# Mutating a minibinder against a putative bacteriophage protein

The target is a putative bacteriophage protein from Pseudomonadota.

Target sequence: MAQSPYRLDPRACPSCLRPRPPLLDGQRSGVQHRDRGPSPRSAFIRATKIVQIYETRLRSIAKHIGDILGAHDVASLIGSSAASAALRRYADTVAPWAEAVAERMVRETAARDERSWFKVASRMGRELKREIQAAPTGQVMRSLQTEQVILIRSIPLDAAERVQTLAREGLSQGMRAETLAKAIMEGEGVSRSKATLIARTECGRAATTLTRARAEHVGSTHFRWITVGDSDVRASHKKLNGKVFRWDDPPVCDEPDLKALPGAIFNCRCYPEPILDDL

Starting binder sequence: MSEITLEEALKLAKETWKKYTNEEGSNKEILEAMKPYIEFLEEVDDDEVKEMLRRYNKHRKELEETGDIPEYDVTDVVDWAEDILYDLAEQ

All structures and outcomes here are model predictions, and none comes from an experiment.

## Trial 1: Y20Q

The Y20Q change seems to hurt predicted binding badly. In the starting design, our first parent sequence, Y20 on helix 1 hydrogen-bonds to target R104. Glutamine can also form hydrogen bonds, but the variant has no reliable bound structure. Tyrosine's reach or rigid ring may be what matters.

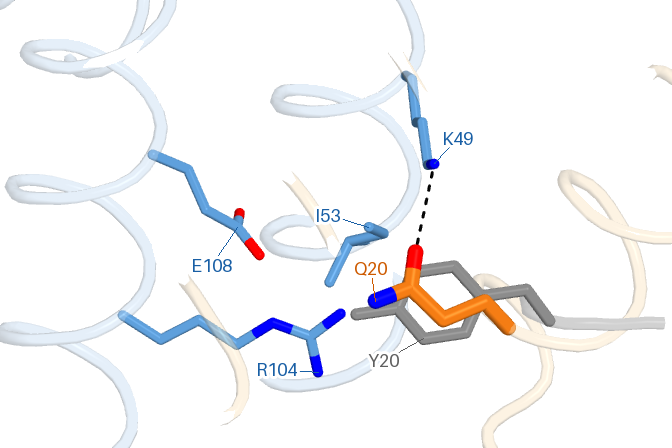
Y20Q near target K49, I53, R104 and E108, with the old side chain gray, the new one orange and target residues blue. Dashes in these pictures mark polar contacts in a single prediction; only those that persist from model to model count as bonds in the text.

## Trial 2: E71W

For E71W, computed binding shows a large loss relative to the parent sequence. Binder E71, on helix 4, rests against target R104. Tryptophan puts a bulky, neutral ring where an acid faced an arginine. Either size or lost charge could be responsible, since the model cannot place this variant with confidence.

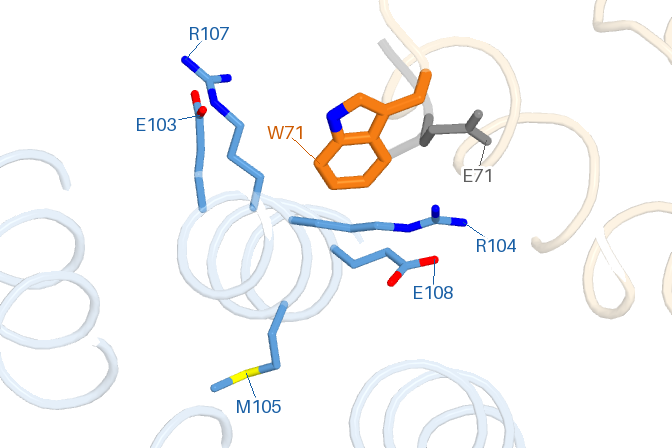
E71W beside target E103, R104, M105, R107 and E108.

## Trial 3: E23G

The predicted affinity of E23G comes out far behind that of the parent sequence. E23 lies in a binder loop and forms a salt bridge with target R57. Glycine removes the charged group and may loosen the loop, and no dependable binding arrangement emerges.

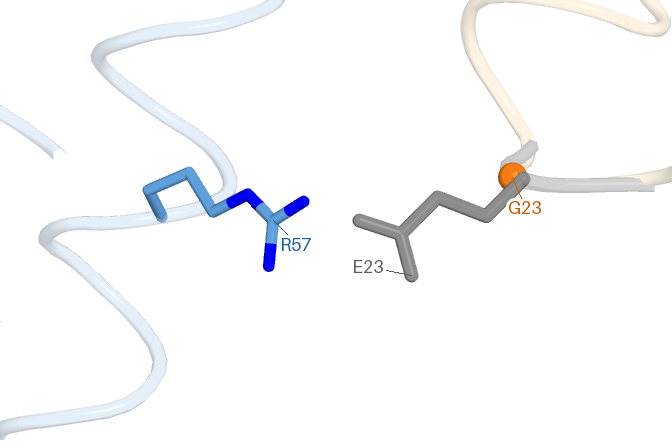
E23G overlaid on the parent pose, with target R57.

## Trial 4: E23V

When E23V is introduced, the modelled complex is much weaker. Its geometry is again uncertain. Valine restricts the backbone where glycine frees it, yet both fare poorly, which points to their shared inability to pair with target R57.

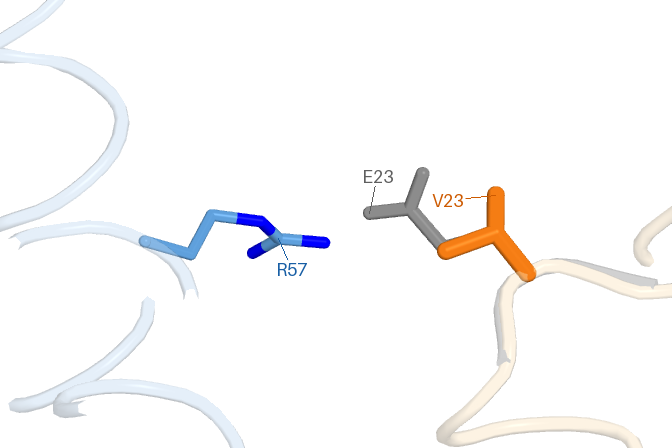
E23V next to target R57.

## Trial 5: R55E

The predicted interaction loses much of its strength with R55E. In the parent sequence, R55 on helix 3 makes a salt bridge with target E114. Reversing the charge would set two acids face to face, a plausible explanation, although the variant's placement is too uncertain to show it.

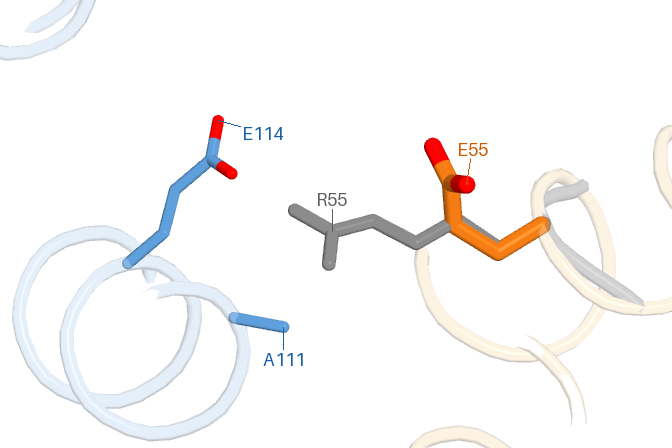
R55E overlaid on the parent pose, with target A111 and E114.

## Trial 6: E23D, Y72R and D83R

Together, E23D, Y72R and D83R appear to hurt modelled binding severely. E23D shortens the acid that reaches target R57. On helix 4, Y72 lies against target R107 and E108, while D83 pairs with target R41 and R115, so both new arginines enter positively charged surroundings. Repulsion is likely, but there is no trustworthy structure, and no single mutation can take the blame.

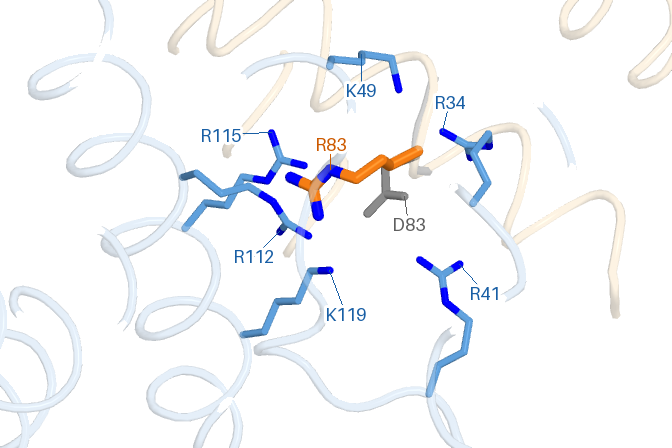
D83R overlaid on the parent pose, with target R34, R41, K49, R112, R115 and K119.

## Trial 7: E51P

With E51P, the result is a large loss in predicted binding. Binder E51 sits in helix 3 against target F118. Proline lacks the backbone NH that a helix uses for hydrogen bonding, so it may distort this segment as well as remove the contact. The model finds no convincing complex.

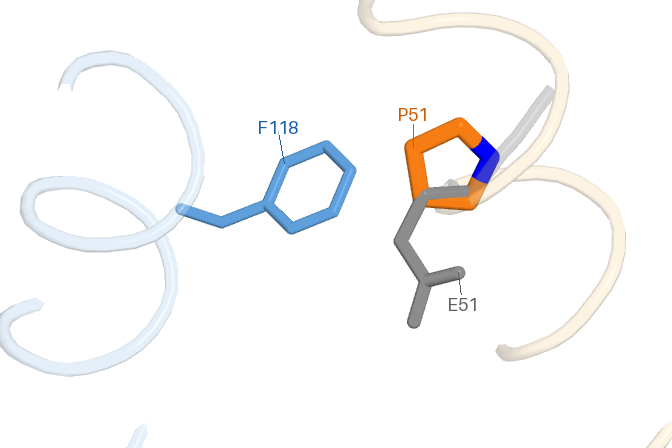
E51P overlaid on the parent pose, with target F118.

## Trial 8: D47E, E51K and Y72M

Set against the parent sequence, the variant with D47E, E51K and Y72M falls far behind in expected affinity. Binder D47 only grazes target F118, and glutamate keeps its charge. E51K reverses a charge beside that same ring, and Y72M removes the aromatic surface lying on target R107 and E108. The binding mode is unresolved, and the three effects cannot be separated.

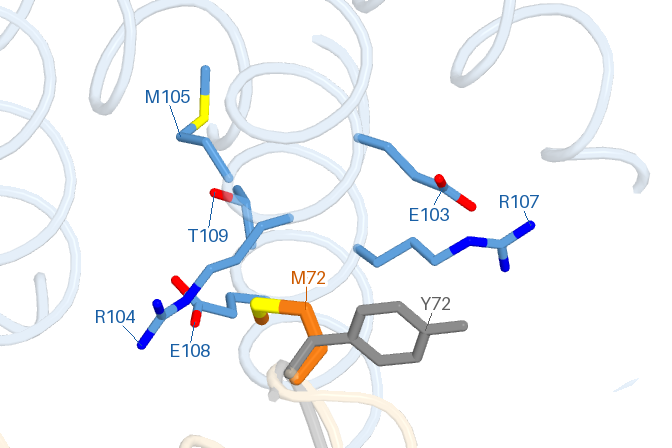
Y72M overlaid on the parent pose, with target E103, R104, M105, R107, E108 and T109.

## Trial 9: Y86E

When Y86E is introduced, the modelled complex is tighter. Y86, on binder helix 4, hardly meets target R41, whereas E86 forms a salt bridge with it, and the binder shifts its position. An acid probably suits this basic patch better than a loosely engaged ring. Y86E joins the parent sequence.

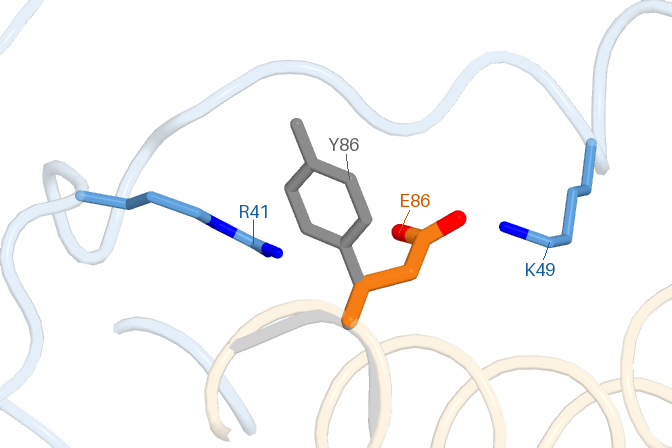
Y86E with target R41 and K49, the old binder overlaid on the new pose.

## Trial 10: Y20H

The predicted interaction of Y20H loses strength against the new parent sequence. Histidine keeps the hydrogen bond to target R104. Elsewhere, binder D79 gains a backbone hydrogen bond with target K49, while binder D83 loses its salt bridge to target R115. As with glutamine, hydrogen bonding ability alone seems insufficient, and tyrosine's larger ring may seat the binder better.

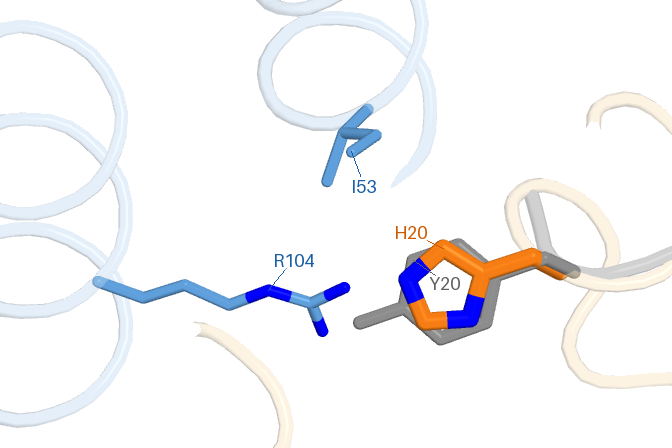
Y20H with target I53 and R104, the old binder overlaid on the new pose.

## Trial 11: R55L

The R55L change seems to hurt computed binding greatly. Leucine gives up the salt bridge to target E114 and finds no lasting contact. The binder moves: its Y20, E71 and Y72 lose contacts with target R104, while Y20 meets target I53, and its D73 and D83 pair with target R107 and R112, respectively. These gains apparently do not compensate. Because a neutral replacement suffers as the acidic one does, the positive charge itself probably matters.

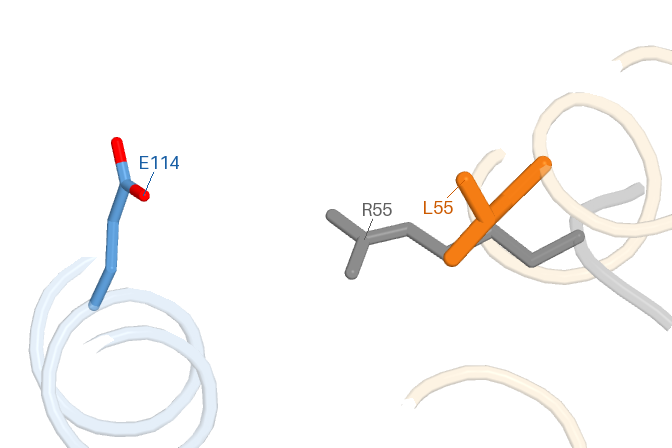
R55L near target E114.

## Trial 12: E51S

For E51S, predicted binding drops far below that of the parent sequence. No reliable bound structure is found. Serine may be too short to lie against target F118 as glutamate does, and it also favors helices less. Either explanation would fit the proline result too.

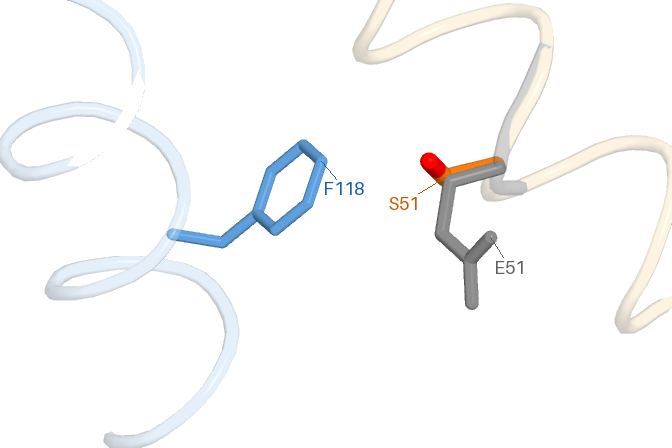
E51S overlaid on the parent pose, with target F118.

## Trial 13: E3T, I30V and E71D

With E3T, I30V and E71D, predicted affinity comes out ahead. Binder positions 3, in a loop, and 30, in helix 2, have no persistent target contact before or after. D71 keeps the packing and salt bridge that E71 makes with target R104 in the current parent sequence. Unlike tryptophan, aspartate preserves the charge, but the contacts do not explain the gain or assign it to one mutation. All three are carried forward.

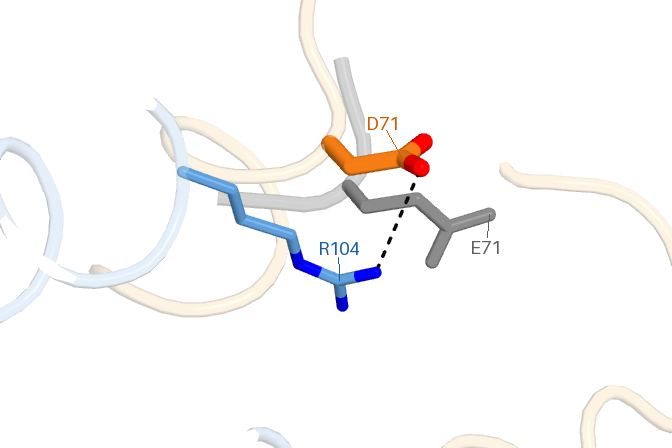
E71D beside target R104.

## Trial 14: E23K, V49R and E82G

Introducing E23K, V49R and E82G makes the predicted complex much weaker. K23 puts a positive charge near target R57 in place of a salt bridge. On helix 3, R49 loses valine's faint contact with target R36. On helix 4, G82 gives up glutamate's packing and salt bridge with target K49.

The binder also shifts. Its D46 and E48 lose salt bridges to target R36, while its D76 and D87 gain them with target R115 and R28, respectively. Repulsion at position 23 would fit the earlier trials, but any of the three mutations may contribute.

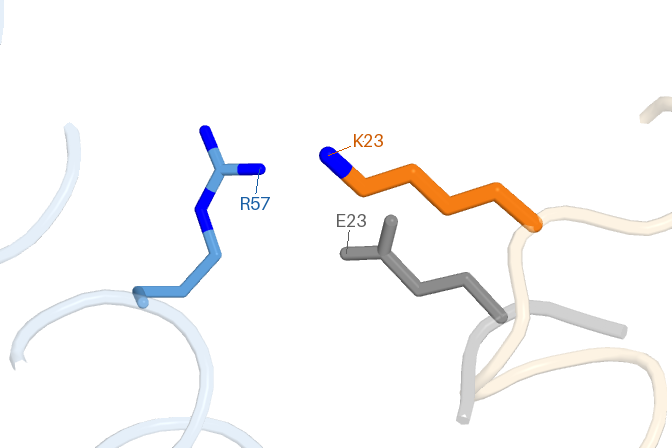
E23K next to target R57.

## Trial 15: V44Y

The modelled interaction of V44Y gains strength over the parent sequence. V44, in a binder loop, touches only target R34, while tyrosine extends along R34, D35 and R36. Its broad ring probably covers this target loop more fully. V44Y is kept.

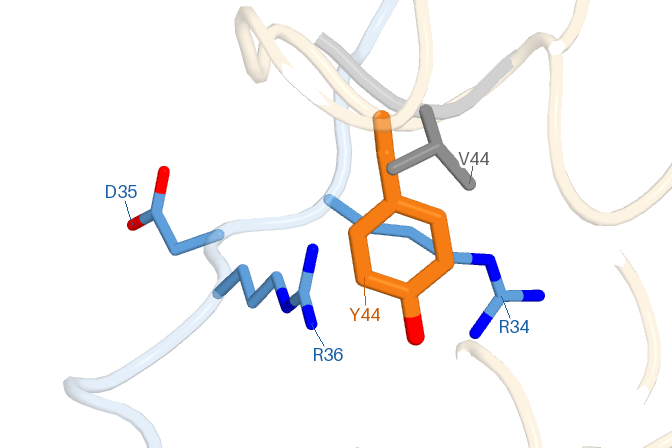
V44Y against target R34, D35 and R36.

## The final design

The best design carries E3T, I30V, V44Y, E71D and Y86E. It is predicted to bind far better than the start, with a confidently modelled interface.

Final sequence: MSTITLEEALKLAKETWKKYTNEEGSNKEVLEAMKPYIEFLEEYDDDEVKEMLRRYNKHRKELEETGDIPDYDVTDVVDWAEDILEDLAEQ

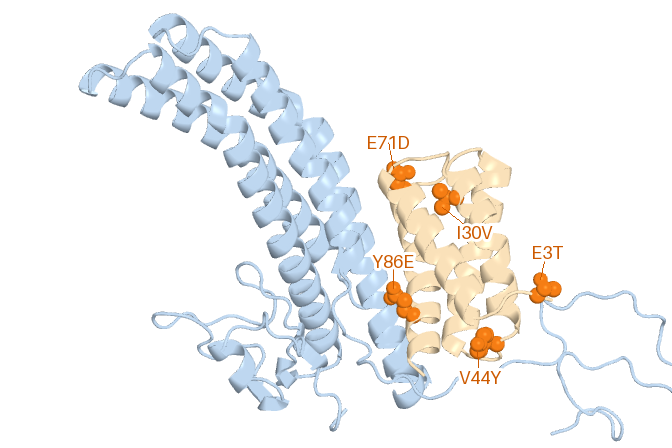
The final complex, with the target pale blue, the binder pale orange and side chains that differ from the start as orange spheres.

## What this target wants from a binder

The predictions favor an acidic binder face against this largely basic site. On helix 4, D71 pairs with target R104, while D79, D83, E86, D87 and E90 engage a cluster that includes target R41, K49 and R115. In the final model, E86 pairs with K49 rather than R41. Elsewhere, binder E23 meets target R57, and binder D46 and E48 meet target R36. Position 55 is the exception, where arginine is favored opposite target E114.

Packing matters too. The models favor tyrosine at 20 beside target R104, tyrosine at 44 along target R34 to R36, and glutamate at 51 against target F118. Binder W17, Y72 and W80 add aromatic contacts, though none is tested alone.

The predictions argue against removing or reversing the charges at 23 and 55, placing a bulky ring at 71, shrinking Y20, and putting proline or serine at 51.